Q: The target is a ferredoxin from a Candidatus Verstraetearchaeota archaeon, possibly just one domain of the protein.

Target sequence: MIKVKIIEERCIGCGGCIALAPKIFEYSEEAIAQIKNEFRIENKRNFGLIPDKFVENIKHIVKLCPTYAIEIEE

The starting design is a 79-residue minibinder: QKRRRRLIRRRKRLMREFLSEEHLDEMMKIMSESTAEIMFKGFFPNGLLDVFYELVKQYGDKYEDLIDAIDDFIEKNLQ

Modelled complex:
Amino acid sequence: MIKVKIIEERCIGCGGCIALAPKIFEYSEEAIAQIKNEFRIENKRNFGLIPDKFVENIKHIVKLCPTYAIEIEE
Amino acid sequence: QKRRRRLIRRRKRLMREFLSEEHLDEMMKIMSESTAEIMFKGFFPNGLLDVFYELVKQYGDKYEDLIDAIDDFIEKNLQ
Repeated sequence: MIKVKIIEERCIGCGGCIALAPKIFEYSEEAIAQIKNEFRIENKRNFGLIPDKFVENIKHIVKLCPTYAIEIEE
Repeated sequence: QKRRRRLIRRRKRLMREFLSEEHLDEMMKIMSESTAEIMFKGFFPNGLLDVFYELVKQYGDKYEDLIDAIDDFIEKNLQ
């Protein structure tokens, strides 16, 4: 399991993370990325615990995000 | 509509702030044709594709393949 954080103030709502990992990410009501409920840590929409099978996809998303809004925490 | 325009301006400012040449170099190492298309589709409804194009174009020939990909996307999706 890996921890993933969205820095909401940096997210521009480009949708890239949602397109690449629709099982993990979705749009919020504010049109920024949020983590789907089933993966949330402490019910926080910007903080998730993600199965290892998604790690490579998440690593790509981290680098492809235009504003570096998505971080992996170890 | 006024709220949407403010949001789009803020997002454009953030993209200009964070999307450096170094960041573009990192993106290009992992970007494929399919990944690029997904990103352009994500940029378009948020009013960001024109800013991305502007930022990439300022580096001249360095990202010529990316410029061509953006041009192809626009031609296919805006007709």

How does it sit on the target?

A: All structures and outcomes here are computed predictions, with nothing measured. The binder's first helix lies along target E9, R10, I12, P66 and T67. Its second covers target H60 to Y68, its third reaches target C14, A19, L64 and P66, and its fourth adds a contact with target I12. Mutations always refer to the binder, and each variant is built on and compared with the baseline, the best design so far.

Q: What does F18Y+I30E+G42N do?

A: Binder F18 rests on target R10 and T67, I30 lies against target H60, K63 and L64, and G42 grazes target G13 and C14. Predicted affinity falls. Y18 keeps the old contacts, while N42 meets target G16 and A19. E30 hydrogen-bonds to target H60 and forms a salt bridge with K63, but leaves L64. The new polar bonds may not repay that loss, though any of the three mutations could be responsible.

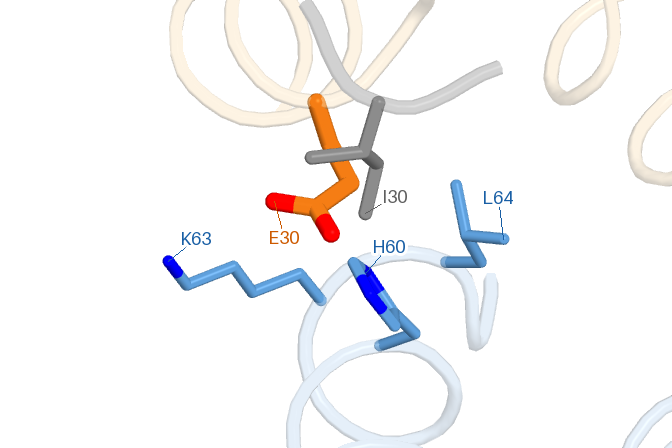
I30E beside target H60, K63 and L64, with the old side chain gray, the new one orange and target residues blue. Only one of the repeated predictions is pictured each time, with dashes for its possible hydrogen bonds; only those that persist from model to model count as bonds in the text.

Q: What about H23S+I30S?

A: Binder H23 hydrogen-bonds to the backbone of target K63, C65 and P66 and leans on P66 and Y68; I30 covers target H60, K63 and L64. Predicted affinity is essentially unchanged, so the baseline stays. S23 keeps two backbone bonds and adds one to target Y68, and S30 touches target L20. Binder L19, S20 and E22 gain hydrogen bonds to target P66 or Y68, perhaps compensating for the smaller side chains.

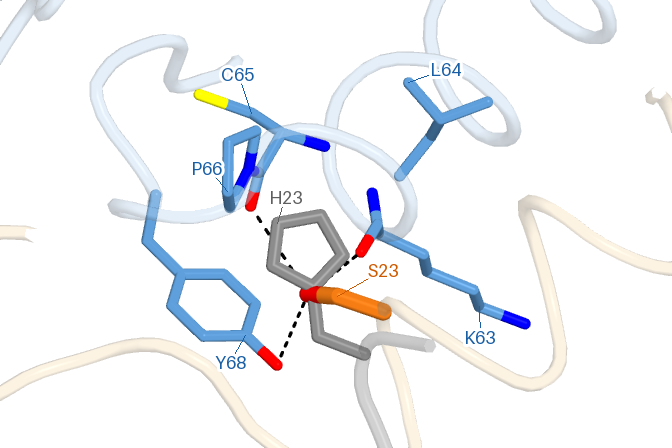
H23S near target K63 to P66 and Y68, with the old binder laid onto the new pose.

Q: And L7V+L14I+E26Y?

A: Binder L7 has no steady contact, L14 nestles against target R10 and I12, and E26 hydrogen-bonds to target Y68. The predicted effect is strongly negative, and the binder cannot be placed reliably. Valine and isoleucine suit helices less well than leucine, which may unsettle the first helix, but there are no contacts to confirm this.

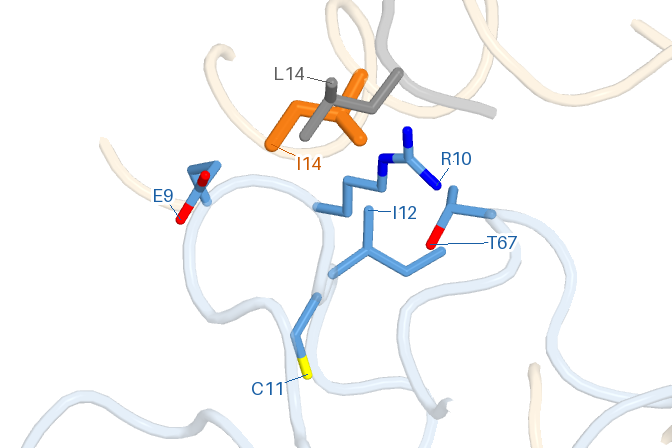
L14I beside target E9, R10, I12 and T67.

Q: How does H23F+M27N+N46H fare?

A: Binder H23 bonds to the target backbone around C65, M27 touches target L64, and N46 has no lasting partner. This variant is predicted to bind much more weakly, with no trustworthy arrangement on the target. Phenylalanine cannot make histidine's side-chain hydrogen bonds, and asparagine is a poor match for a leucine surface, so either could contribute.

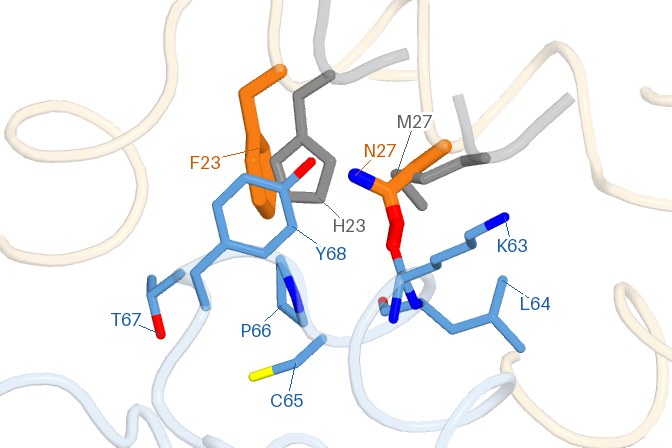
H23F and M27N beside target K63 to Y68.

Q: What happens with L14N+I38M?

A: Binder L14 lies on target R10 and I12, and I38 on target A19. Predicted affinity drops. N14 trades its packing for a hydrogen bond to the backbone of target E9. M38 still touches target A19, but binder T35 loses target L64. Reduced nonpolar contact is a plausible cause.

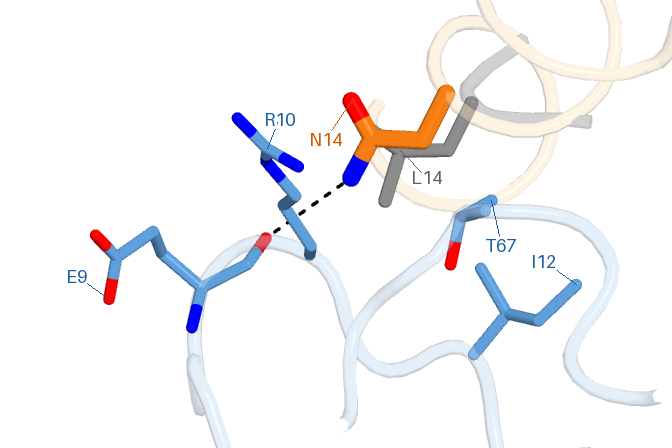
L14N with target E9, R10, I12 and T67.

Q: What about F18Y+G42N on their own?

A: Binder F18 sits on target R10 and T67, while G42 hardly reaches target G13 and C14. The predicted effect is positive, and this becomes the baseline. Y18 keeps its packing and adds a hydrogen bond to target R10. N42 rests on target C14 and hydrogen-bonds to its backbone and to target Y27. Both plausibly help by adding polar partners where the old side chains offered none, though their shares are unknown. The first variant differs only by I30E, which marks that mutation as harmful in this setting.

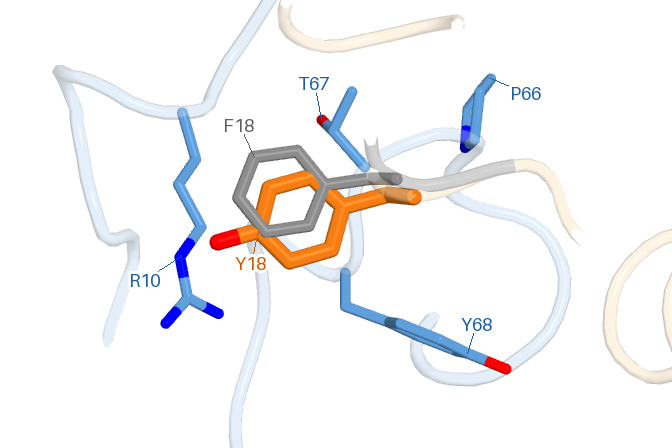
F18Y beside target R10, P66, T67 and Y68.

Q: From there, what does R10K+Y18A+H23I do?

A: Binder R10 hydrogen-bonds to the backbone of target E9, Y18 engages target R10 and T67, and H23 bonds to the backbone of target K63, C65 and P66. Predicted affinity falls sharply, and the binder's position becomes uncertain. Losing an aromatic ring and altering three hydrogen-bonding sites at once probably removes too much support.

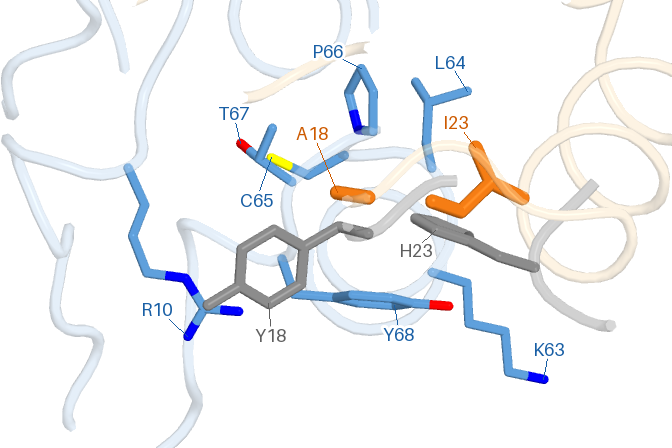
H23I and Y18A near target R10 and K63 to Y68.

Q: And L14S+Y18Q?

A: Binder L14 and Y18 both press on target R10, with L14 also touching target I12 and Y18 target T67. The variant is predicted to bind far more weakly. S14 only brushes the target, Q18 retains just target T67, and binder L19, M31 and M39 lose contacts too. The two larger residues probably work together to cover the long side chain of target R10.

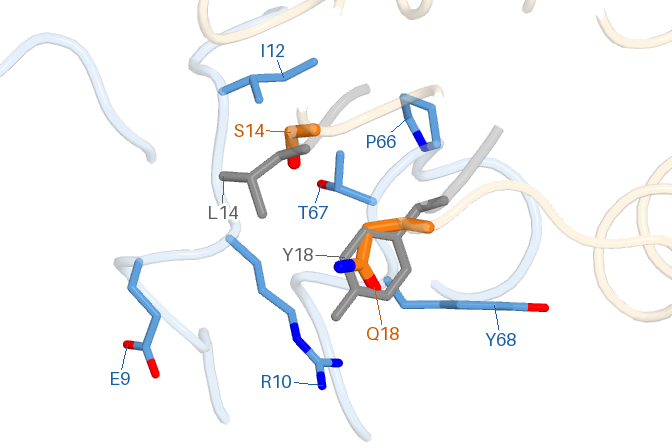
Y18Q and L14S near target R10, I12 and T67.

Q: How about Y18H+H23N+N42G?

A: Binder Y18 holds target R10 and T67, H23 the target stretch from K63 to Y68, and N42 target C14 and Y27. The predicted effect is negative. H18 loses target R10, N23 keeps two of the backbone bonds, and G42 scarcely makes contact. Giving up the hydrogen bonds of Y18 and N42 is a likely cost, although position 23 may share the blame.

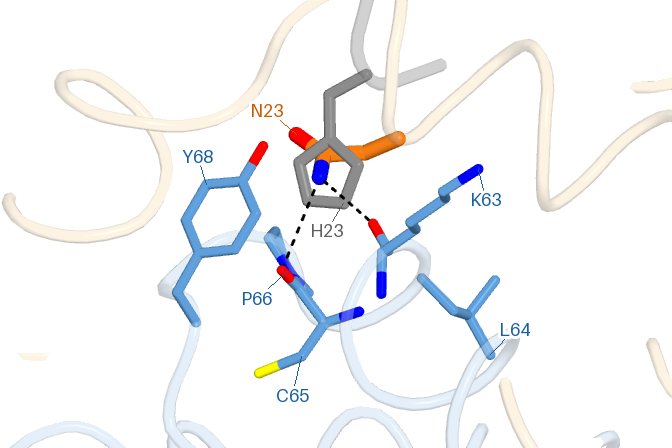
H23N near target K63 to P66 and Y68, with the old binder overlaid on the new pose.

Q: What comes of R11E+F43S?

A: Binder R11 and F43 both touch target I12, and F43 also covers target C14. Predicted affinity falls steeply, with no dependable model of the complex. Serine would leave this nonpolar patch exposed, and glutamate reverses a charge near acidic target E9; either might matter.

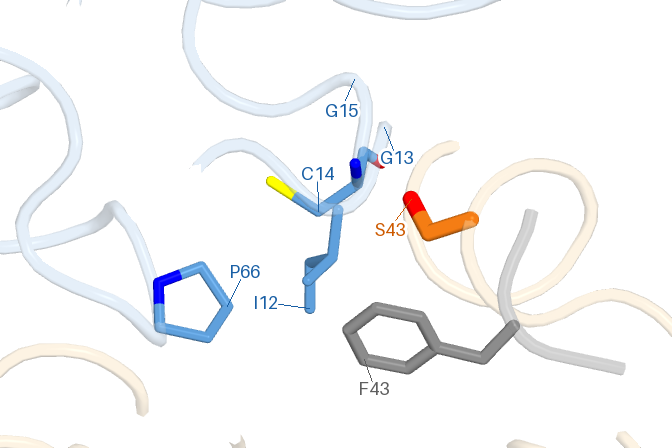
F43S beside target I12 to G15 and P66, with the variant laid onto the earlier design's pose.

Q: What about T35V+I38T+P45H?

A: Binder T35 only skims target L20 and L64, I38 rests on target G15, and P45 has no steady contact. This variant is predicted to bind more tightly and becomes the baseline. V35 settles against both target leucines, T38 touches target A19, and H45 makes no lasting contact. Binder I30 regains target L64, and F43 regains target P66 while leaving I12. Swapping threonine's hydroxyl for a methyl plausibly suits the leucines, and removing proline may ease the helix, but no mutation is tested alone.

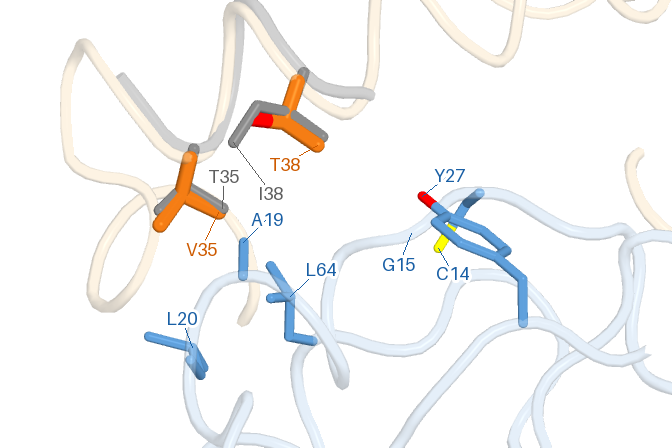
I38T and T35V near target G15, A19, L20 and L64.

Q: How does I30E+E33K+L66K compare?

A: Binder I30 lies on target H60, K63 and L64, whereas E33 and L66 make no steady contact. Predicted affinity falls. E30 keeps those neighbors and hydrogen-bonds to target H60, and neither lysine engages the target. The contacts do not explain the decline, though partly burying a charge beside target L64 could be costly.

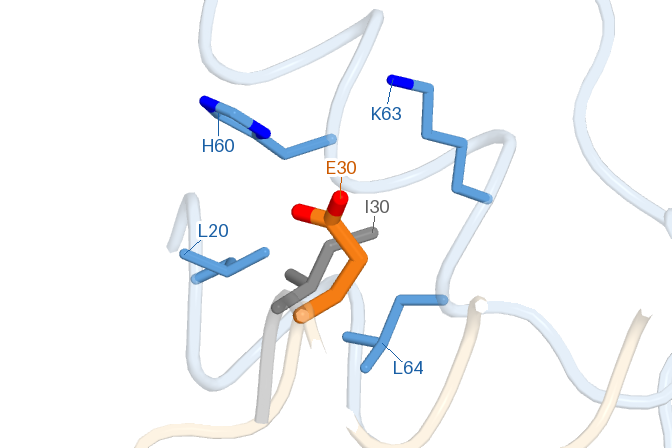
I30E with target L20, H60, K63 and L64.

Q: And M28L+I30E+D72K?

A: Of these binder residues, only I30 consistently touches the target, at H60, K63 and L64. The predicted effect is strongly negative. E30 keeps only target H60, now with a hydrogen bond, while L28 and K72 find no partner. Uncovering target K63 and L64 may account for part of the loss.

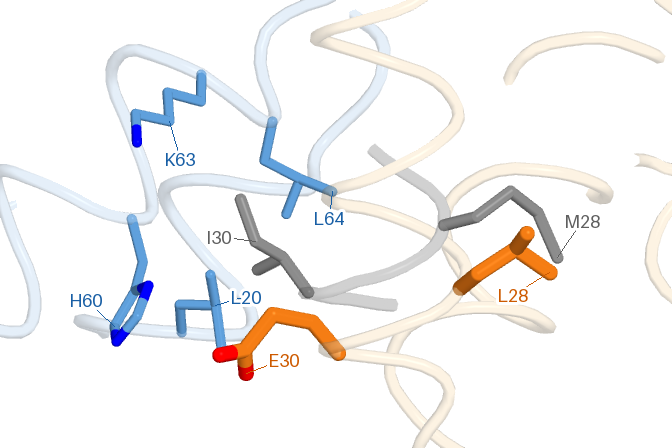
I30E and M28L, shown with target L20, H60, K63 and L64.

Q: What does E22K+I30E+D72K do?

A: Binder E22 and D72 have no regular target partner, and I30 has its usual three. The variant is predicted to bind much more weakly. E30 retains all three and bonds to target H60, and the lysines add no contacts. The size of the drop is not evident from the interface.

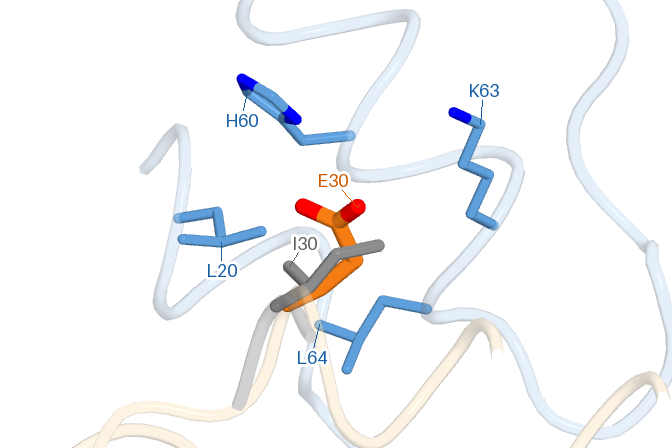
I30E near target L20, H60, K63 and L64.

Q: What about I30E+F40L+F44L?

A: Binder I30 covers target H60, K63 and L64; neither phenylalanine steadily meets the target. Predicted affinity declines. E30 again keeps its neighbors and bonds to target H60, and the leucines remain outside the interface. The glutamate is a suspect, though smaller side chains might also loosen the binder's own packing.

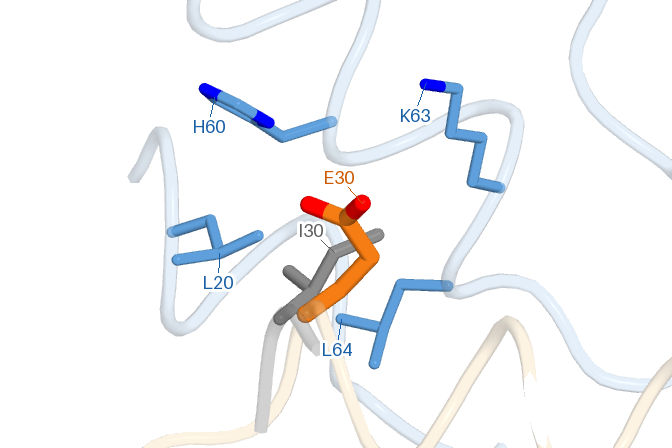
I30E alongside target L20, H60, K63 and L64.

Q: And just I30E+D72K?

A: Binder I30 sits on the same target patch, and D72 is outside the interface. The predicted effect is negative. E30 holds the patch and bonds to target H60, while K72 has no lasting contact. The drop is smaller than with M28L or E22K added, suggesting that those mutations carry their own cost despite lacking steady target contacts.

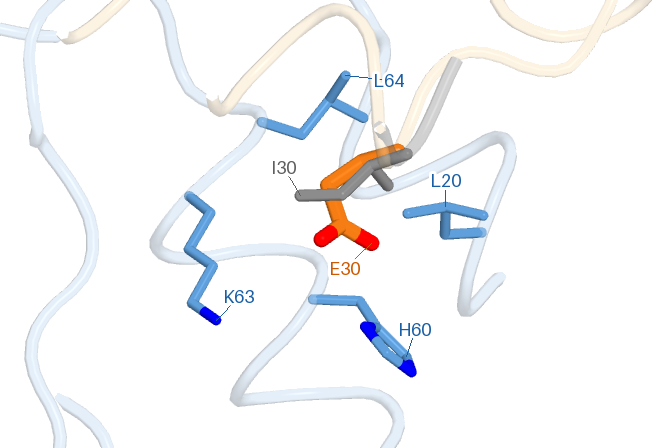
I30E next to target L20, H60, K63 and L64.

Q: How does I30E+E33K+D68K fare?

A: Binder I30 touches target H60, K63 and L64, while E33 and D68 lack steady contacts. Predicted affinity falls a long way. E30 keeps the packing and bonds to target H60, and neither lysine reaches a stable partner. This does worse than the version with L66K in place of D68K, for reasons the contacts do not reveal.

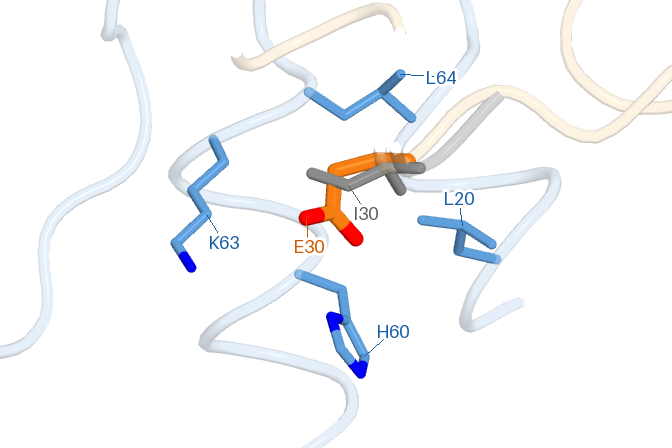
I30E amid target L20, H60, K63 and L64.

Q: Which design is best overall?

A: The one carrying F18Y+T35V+I38T+G42N+P45H. It is predicted to bind far more tightly than the start, and its interface is modelled with confidence.

Final sequence: QKRRRRLIRRRKRLMREYLSEEHLDEMMKIMSESVAETMFKNFFHNGLLDVFYELVKQYGDKYEDLIDAIDDFIEKNLQ

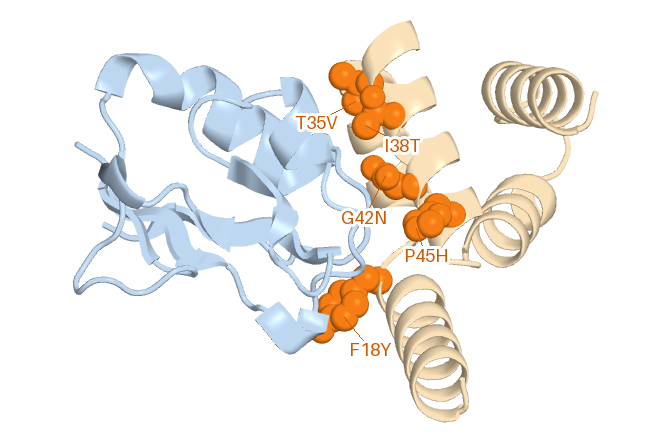
The final complex, with the target pale blue, the binder pale orange and side chains that differ from the start as orange spheres.

Q: What does this target want from a binder?

A: The predictions favor nonpolar cover with well-placed hydrogen bonds, although most of the evidence comes from combined mutations. Binder M27, I30, M31, V35 and M39 gather around target L64, and M39, F43 and L48 cover target P66, C14 and I12. Target R10 is best served by leucine at binder position 14 and tyrosine at 18. Asparagine at 42 suits the backbone of target C14 and the side chain of Y27. Position 23 appears to need a hydrogen-bonding side chain for the target backbone at K63 and C65: histidine serves, as does serine when paired with I30S.

The predictions disfavor glutamate at binder position 30, even though it bonds to target H60. Variants that shrink the side chains at 14, 18 or 43, or make 23 nonpolar, also lose predicted affinity. Swapping acidic residues for lysine outside the interface never rescues I30E and can deepen the predicted loss.